Scientist: The target is ribonuclease P protein component 1 from Thermoplasma volcanium. Its site spans loop, strand and helix, mixing hydrophobic side chains with charged ones.

The target sequence is: MIYISEFIGRHVEVIQSSNRYDVGISGQVSFETKNTFEITKGTGKVIVPKEGRIFTFDGKFKVDGSLINYRPEDRLREYRKILKKLGGN

The starting 69-residue minibinder is: QNPYAKYDYDFESPEEAEFFANMMFIVYSRLLKIYIKQGGKSKKLMRAIEKYFQLYKLYKKKMKEMLNQ

Here is the predicted structure of the unmutated complex.
């Protein structure tokens, strides 16, 4: 399941955002914190909050950023909680 | 004294421990590639690389301990 997977190194695009200036930001996830992705393209980089954004990864996996406000190691630990939210029960 | 002890999860199976170990190794490997691409100088990336490698070792050890019980 992509929601409990690693995002570092994947191609990412912001397809929806509560801050419309973030829509269309794309590149490689070069670093990840609890609340942000660092996205690089060429020599430029930006830090994008996860909350309130919808991302695609590798051109196919659509991810709600508000469900992944975890560091990679904490996201693995919390995976049952994440799956429950996605399953709706 | 292990600074990563707070990540020592109580895994339900050795397969779960292996999954966590493999994921930490992937994160470590990808950060290392990015670190090299950026010139091999970022202290932030080096600290993260060290962290995820230690987590990989921790979870691999947990998996092996569970398999030997």

Colleague: Every structure and binding outcome here is computed rather than measured.

Scientist: The first trial is Ile26→Tyr + Leu45→Arg + Tyr52→Arg + Leu55→Lys. On the target, these residues originally touch Glu6, Phe31, Pro72 with Glu73, and Glu73, respectively. How does the variant fare against the start?

Colleague: It is predicted to fare worse, with no reliable pose. Putting charges into three helix 2 packing positions may be the cost.

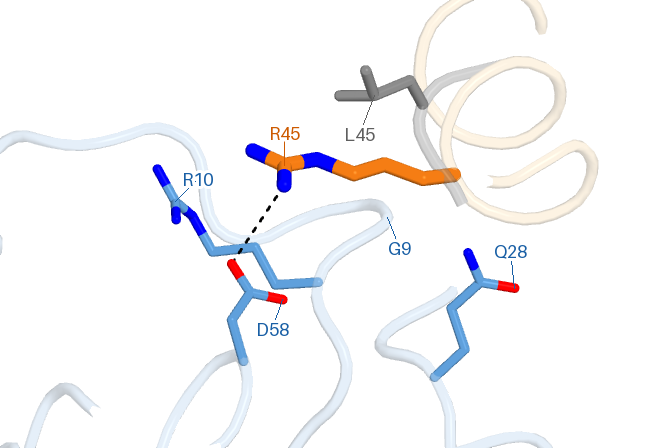
Leu45→Arg near target Gly9, Arg10, Gln28 and Asp58, with the old binder overlaid on the new pose, the old side chain gray, the new orange and target residues blue. Throughout, dashed lines are the polar contacts of just the one model drawn; the text goes by what most predictions agree on, which may be fewer bonds.

Scientist: Next is Tyr9→Gln + Phe20→Trp + Met24→Asn + Tyr52→Asn. Binder Phe20 rests against target Leu76 and Tyr79, and the others all contact target Glu73. Does this improve, impair or maintain binding?

Colleague: It likely impairs predicted binding. The placement is uncertain, but three polar amides may offer too little packing surface.

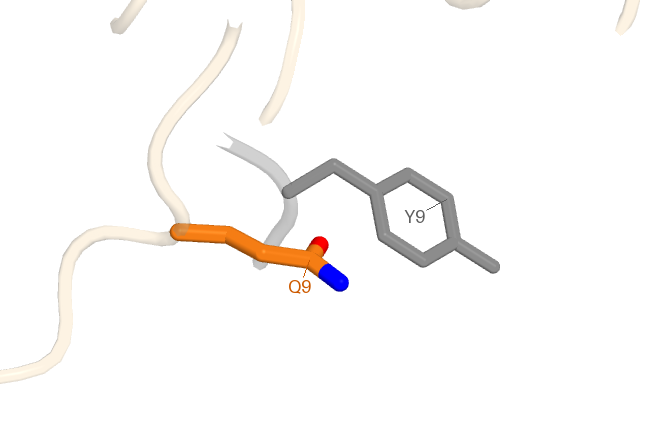
Tyr9→Gln, with the old binder overlaid on the new pose.

Scientist: Lys44→Asn replaces a helix 2 lysine that lies against target Phe31 and salt-bridges target Glu38. Does it bind better?

Colleague: No, predicted binding falls. No dependable pose emerges, though a short, neutral asparagine presumably cannot supply both packing and charge.

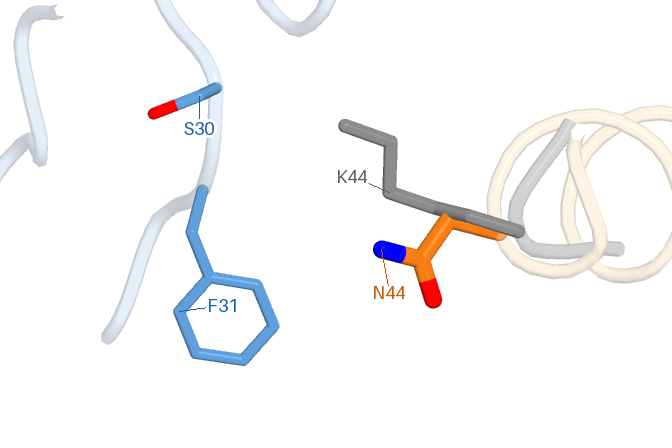
Lys44→Asn in overlay, near target Ser30 and Phe31.

Scientist: Take Tyr7→Asn + Met23→Leu + Arg30→Ile + Leu55→Lys. Binder Tyr7 and Leu55 touch target Glu73, Met23 touches target Ser5, Glu6 and Leu76, and Arg30 salt-bridges that Glu6. Does this outperform the running best?

Colleague: It underperforms in the prediction, without a settled pose. Isoleucine cannot keep the salt bridge, which may contribute.

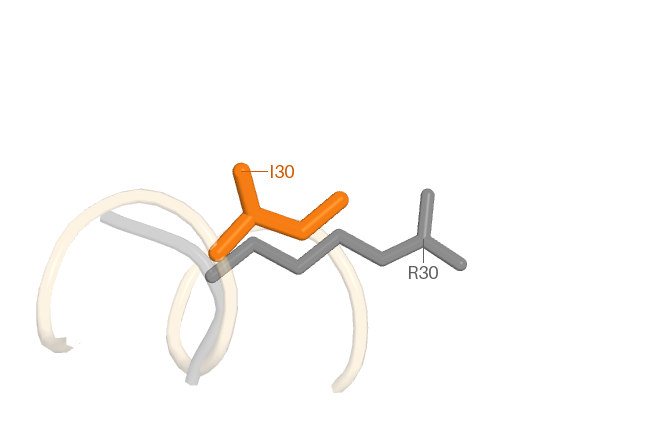
Arg30→Ile, with the old binder overlaid on the new pose.

Scientist: Say we put Met23→Arg + Leu31→Tyr into helix 1. The methionine sits against target Ser5, Glu6 and Leu76, the leucine against target Ile8. Gain, loss or no real change?

Colleague: A large predicted gain, making this the running best. Arg23 salt-bridges target Glu6 and hydrogen-bonds to target Tyr79 and the Ile4 and Ser5 backbones, although binder Arg30 loses its own bridge to Glu6. Tyr31 spans target Ile8 and Phe31 and hydrogen-bonds to the Glu32 backbone. Both seem to add polar anchors while preserving packing, but this trial cannot divide the credit.

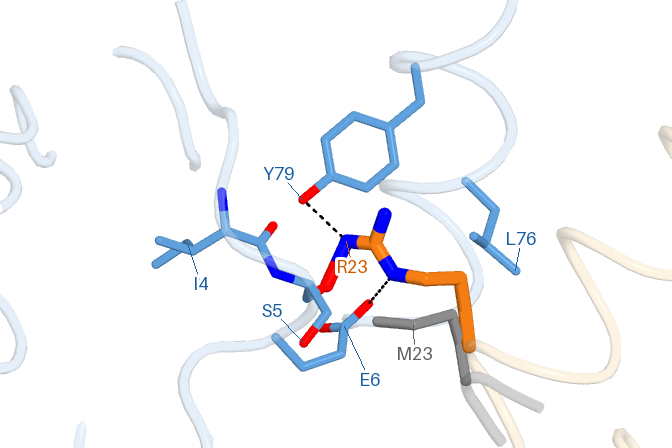
Met23→Arg among target Ile4, Ser5, Glu6, Leu76 and Tyr79.

Scientist: Asn22→Lys alters a helix 1 residue with no lasting target contact. Beneficial, detrimental or neutral?

Colleague: Detrimental, as modelled. The lysine makes no steady contact either. Elsewhere, binder Glu12 loses its salt bridge to target Lys84 and binder Tyr7 gains contact with target Asp74, but nothing local explains the result.

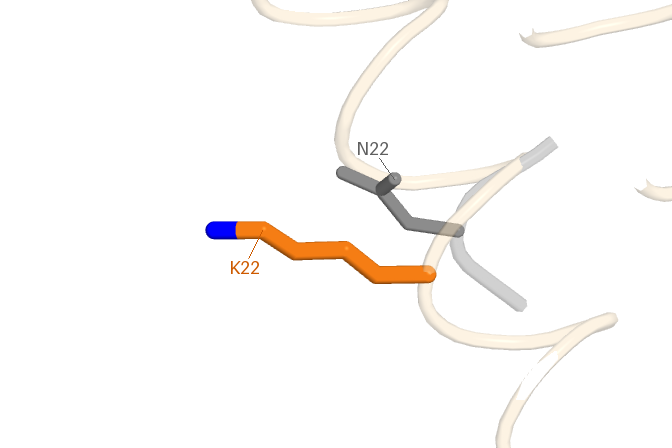
Asn22→Lys, with no target residue close enough to draw.

Scientist: Consider Tyr9→Asp + Arg23→His + Ile26→Lys + Tyr31→Val. Tyr9 touches target Arg77, the middle two contact target Glu6, and Tyr31 spans target Ile8 and Phe31. How does it fare?

Colleague: Worse, by prediction. Asp9 gains a salt bridge to target Arg77, but His23 lacks the one to target Glu6, which Lys26 only grazes. Val31 keeps just target Ile8. The helix 1 losses plausibly outweigh the new charge pair.

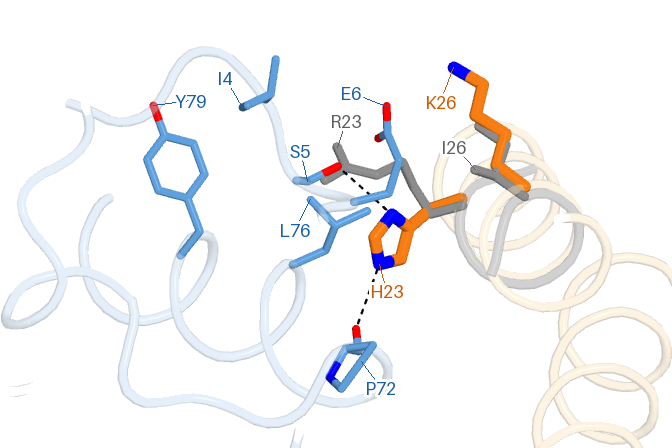
Arg23→His + Ile26→Lys near target Ser5, Glu6, Pro72 and Leu76.

Scientist: Now Arg23→Met + Val27→His + Tyr31→Leu + Lys44→Arg. The first two currently contact target Glu6, the last two target Phe31. Is binding improved, impaired or maintained?

Colleague: Greatly impaired in the prediction, with no trustworthy pose. Undoing the helpful pair at binder positions 23 and 31 is a likely cause.

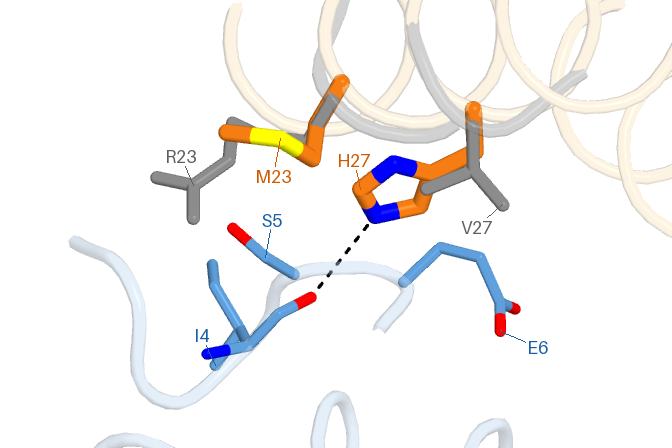
Arg23→Met + Val27→His in overlay, near target Ile4, Ser5 and Glu6.

Scientist: Tyr31→Asn alone replaces the side chain reaching target Ile8, Phe31 and the Glu32 backbone. Does binding go up?

Colleague: No, predicted binding drops sharply. Asn31 merely brushes target Ile8, and binder Arg23 loses its hydrogen bonds to the target Ile4 and Ser5 backbones. Polarity apparently cannot substitute for the ring's reach and surface.

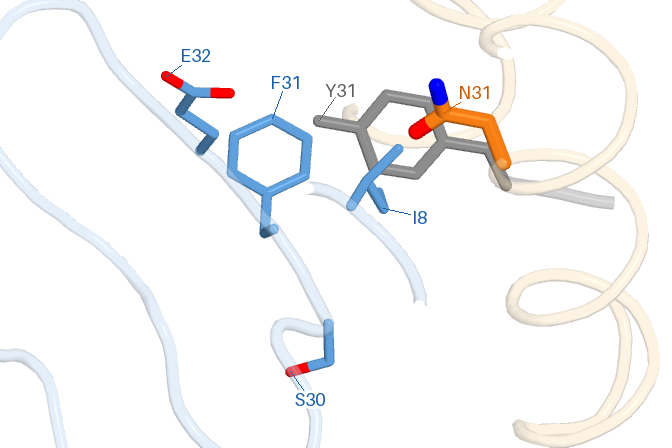
Tyr31→Asn beside target Ile8, Ser30, Phe31 and Glu32.

Scientist: In Tyr9→Arg + Phe20→Tyr + Arg23→Leu + Lys44→Phe, the old residues' target partners include Arg77, Leu76, Glu6 and Glu38, respectively. Does this outperform the running best?

Colleague: It is predicted to underperform by a wide margin. Its pose is unresolved, but leucine and phenylalanine cannot salt-bridge those two glutamates, which probably matters.

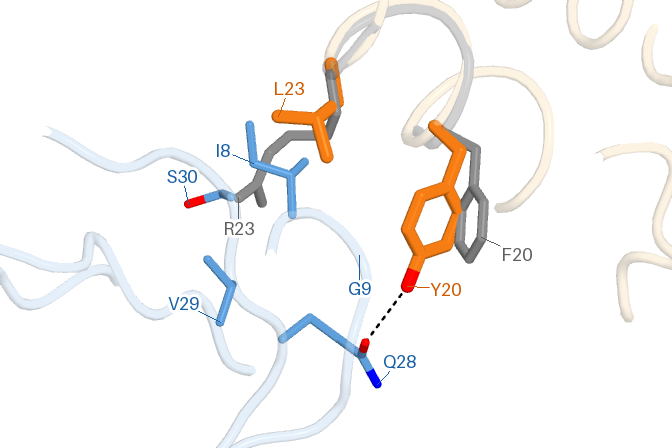
Arg23→Leu + Phe20→Tyr in overlay, near target Ile8, Gly9, Gln28, Val29 and Ser30.

Scientist: Suppose we make Phe20→Leu + Arg30→Lys + Gln38→Trp + Leu55→Tyr. Phe20 touches target Leu76, Arg30 hydrogen-bonds to the target Glu6 and Ile8 backbones, Gln38 skims target Ser30, and Leu55 meets target Glu73. Gain, loss or neither?

Colleague: A large predicted loss, and the pose shifts. Trp38 lies against target Ile8, Gly9 and Ser30, Tyr55 hydrogen-bonds to target Arg77, and Leu20 moves to target Tyr79. Lys30 salt-bridges target Glu6 but lacks the backbone bonds. The new contacts seemingly fail to repay those displaced.

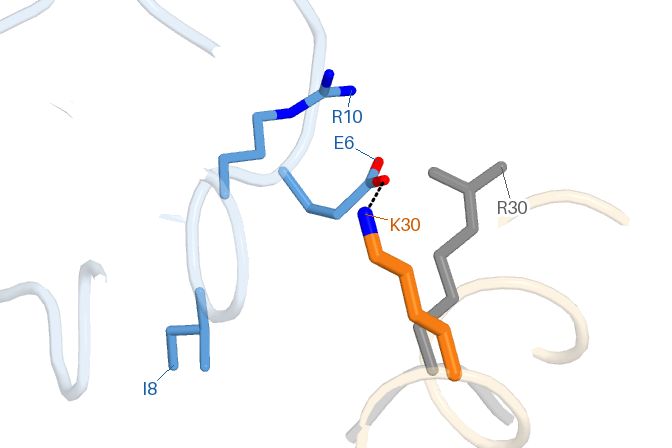
Arg30→Lys in overlay, near target Glu6, Ile8 and Arg10.

Scientist: Val27→Leu enlarges a helix 1 residue resting on target Glu6. Which label fits?

Colleague: Probably detrimental, though the prediction is uncertain. Leu27 also reaches target Pro72, but binder Glu12 and Glu16 lose their salt bridges to target Lys84 and Arg80. The extra bulk may alter how the helix sits.

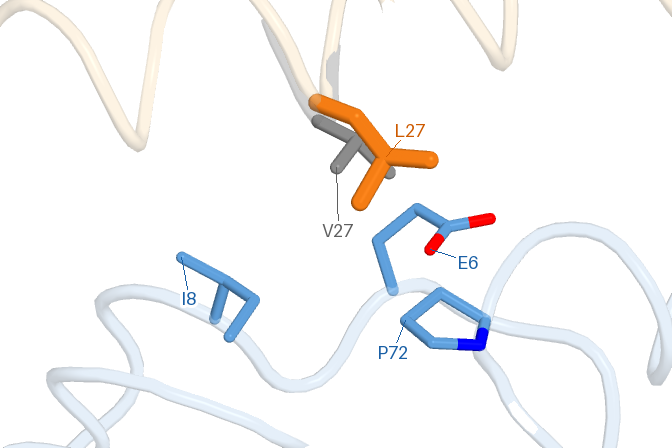
Val27→Leu beside target Glu6, Ile8 and Pro72.

Scientist: Next, Tyr9→Gln + Glu16→Asp + Arg23→Tyr + Gln38→Leu. Tyr9 touches target Arg77, the middle two salt-bridge target Arg80 and Glu6, and Gln38 hardly reaches the target. How does it compare?

Colleague: It is expected to fare worse. Asp16 keeps its bridge, while Gln9 and Leu38 make little or no contact. Tyr23 packs broadly and bonds to the target Ile4 and Ser5 backbones, but its missing positive charge may count against it.

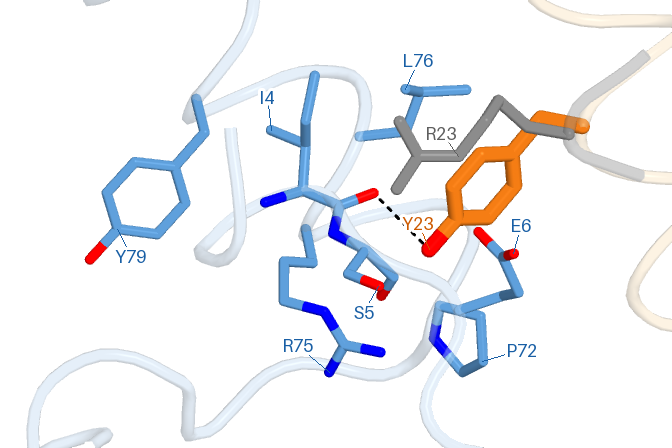
Arg23→Tyr among target Ile4, Ser5, Glu6, Pro72 and Leu76.

Scientist: Tyr9→Arg alone changes the loop residue lying against target Arg77. Does it improve, impair or maintain binding?

Colleague: It improves predicted binding and becomes the running best. Arg9 still lies against target Arg77 despite their like charges, and the salt bridges to target Arg80 and Lys84 disappear. These contacts do not explain the gain.

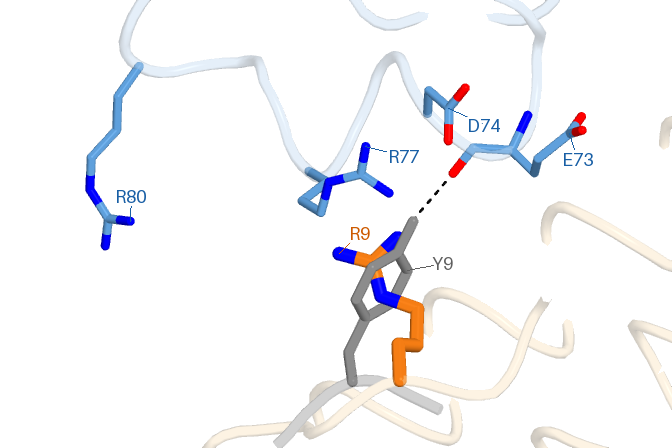
Tyr9→Arg near target Glu73, Asp74, Arg77 and Arg80.

Scientist: Take Pro3→Glu + Ala5→Glu + Arg23→Met + Lys44→Arg. The two loop residues have no stable contact, and the others salt-bridge target Glu6 and Glu38. Does it bind better?

Colleague: No, modelled binding is worse. Neither new glutamate engages the target. Met23 packs without a salt bridge, while Arg44 keeps its bridge but approaches the positive target Lys45. Either could hurt.

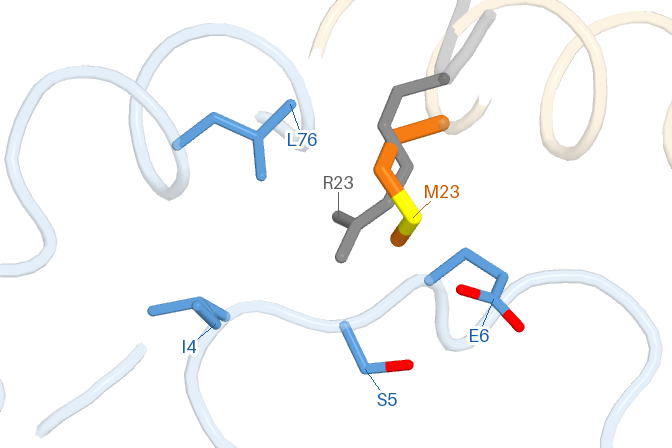
Arg23→Met beside target Ile4, Ser5, Glu6 and Leu76.

Scientist: For Arg9→Tyr + Phe19→Leu + Val27→Leu + Lys44→Arg, the existing target partners are Arg77, Leu76, Glu6, and Phe31 with Glu38. Does this outperform the running best?

Colleague: It is predicted to underperform. Those partners remain, and Tyr9 adds a hydrogen bond to target Arg77. However, Arg44 again nears target Lys45, and binder Arg23 loses its bridge to target Glu6, so poorer charge pairing may be responsible.

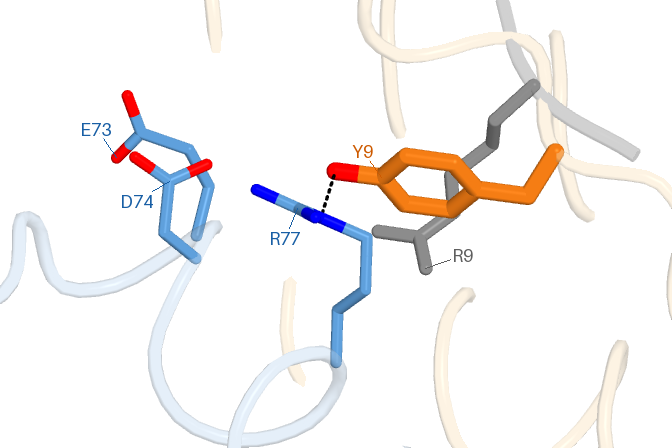
Arg9→Tyr near target Glu73, Asp74 and Arg77.

Scientist: Say we introduce Arg9→Tyr + Asn22→Lys + Lys37→Glu + Tyr59→Trp. Arg9 touches target Arg77, Lys37 grazes target Gln28, and the others have no steady partner. Gain, loss or no real change?

Colleague: A predicted gain, and all four carry forward. Trp59, on helix 2, reaches target Glu73 and Leu76, and binder Glu16 regains its bridge to target Arg80. The other changed positions touch much what they did before. The larger ring is a plausible contributor, but it is not isolated. Context seems to matter, since Tyr9 and Lys22 were each the poorer option in single comparisons.

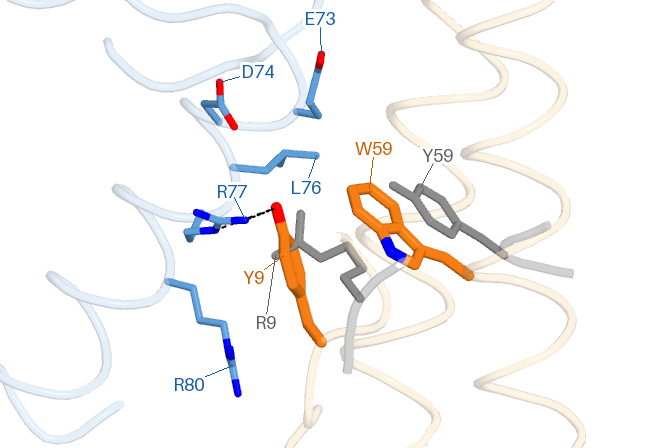
Arg9→Tyr + Tyr59→Trp near target Glu73, Asp74, Leu76, Arg77 and Arg80.

Scientist: Choose a label for Tyr7→Lys + Tyr9→Trp + Glu16→Asp + Arg23→Lys. The tyrosines touch target Glu73 and Arg77, and the others salt-bridge target Arg80 and Glu6.

Colleague: Neutral in the prediction, so the running best stays. Asp16 and Lys23 preserve both bridges. Lys7 makes little contact, but Trp9 spreads across target Glu73, Asp74, Leu76 and Arg77, perhaps compensating.

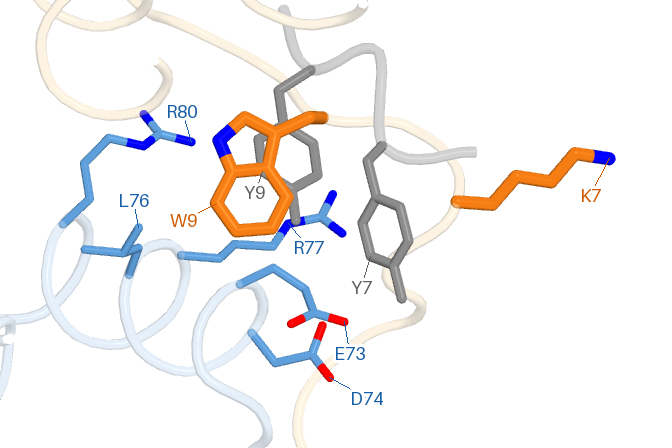
Tyr9→Trp + Tyr7→Lys near target Glu73, Asp74, Leu76, Arg77 and Arg80.

Scientist: Consider Tyr9→His + Phe11→Trp + Phe20→Trp + Lys44→Met. Tyr9 meets target Arg77, Phe11 brushes target Arg80, Phe20 covers target Leu76 and Arg80, and Lys44 engages target Phe31 and Glu38. How does it fare?

Colleague: Far worse, as computed. All three new rings gather on target Leu76, which binder Arg23 leaves while nearing the positive target Arg75. Met44 keeps the packing but loses the salt bridge. Crowding and lost charge may both contribute.

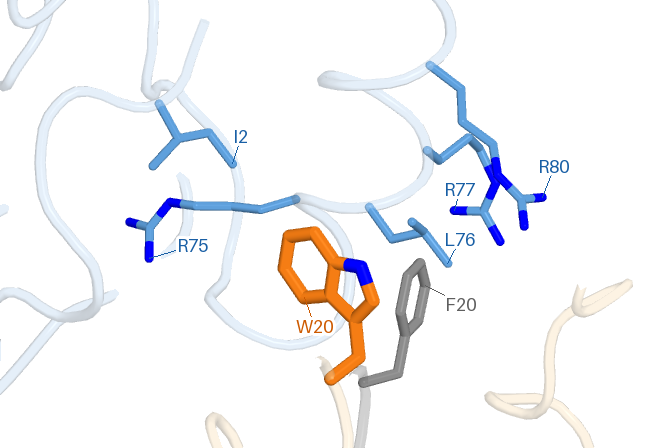
Phe20→Trp among target Ile2, Arg75, Leu76, Arg77 and Arg80.

Scientist: Which design is best overall?

Colleague: The one carrying Asn22→Lys + Met23→Arg + Leu31→Tyr + Lys37→Glu + Tyr59→Trp, which is predicted to bind far better than the start.

Its sequence is: QNPYAKYDYDFESPEEAEFFAKRMFIVYSRYLKIYIEQGGKSKKLMRAIEKYFQLYKLWKKKMKEMLNQ

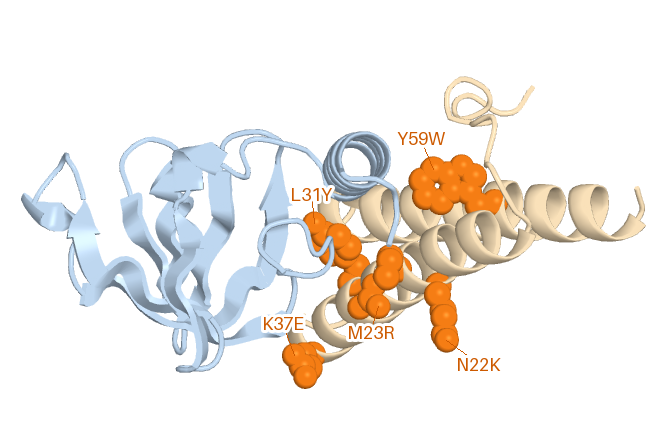
The whole final complex, with the target pale blue, the binder pale orange and side chains that differ from the start as orange spheres.

Scientist: What does this target want from a binder?

Colleague: The predictions favor side chains that both pack and make a polar contact. On helix 1, that means tyrosine at 31 for target Ile8, Phe31 and the Glu32 backbone, and a long positive residue at 23 for target Glu6. Arginine serves there, and lysine appears tolerated. On helix 2, it means Lys44 against target Phe31 and Glu38. Single changes support Tyr31 and Lys44, whereas position 23 rests on grouped ones.

With less direct evidence, the favored interface has Arg30 bonding to the target backbone, an acid at 16 facing target Arg80, and Phe20 on target Leu76. Binder Met24, Tyr52, Leu55 and Trp59 surround target Glu73, while loop position 9 accepts either arginine or a large aromatic, depending on context.

The predictions argue against shortening Tyr31, removing the positive charge at 23 or 44, and probably enlarging Val27. Added bulk deserves caution wherever it might displace an existing salt bridge or backbone hydrogen bond.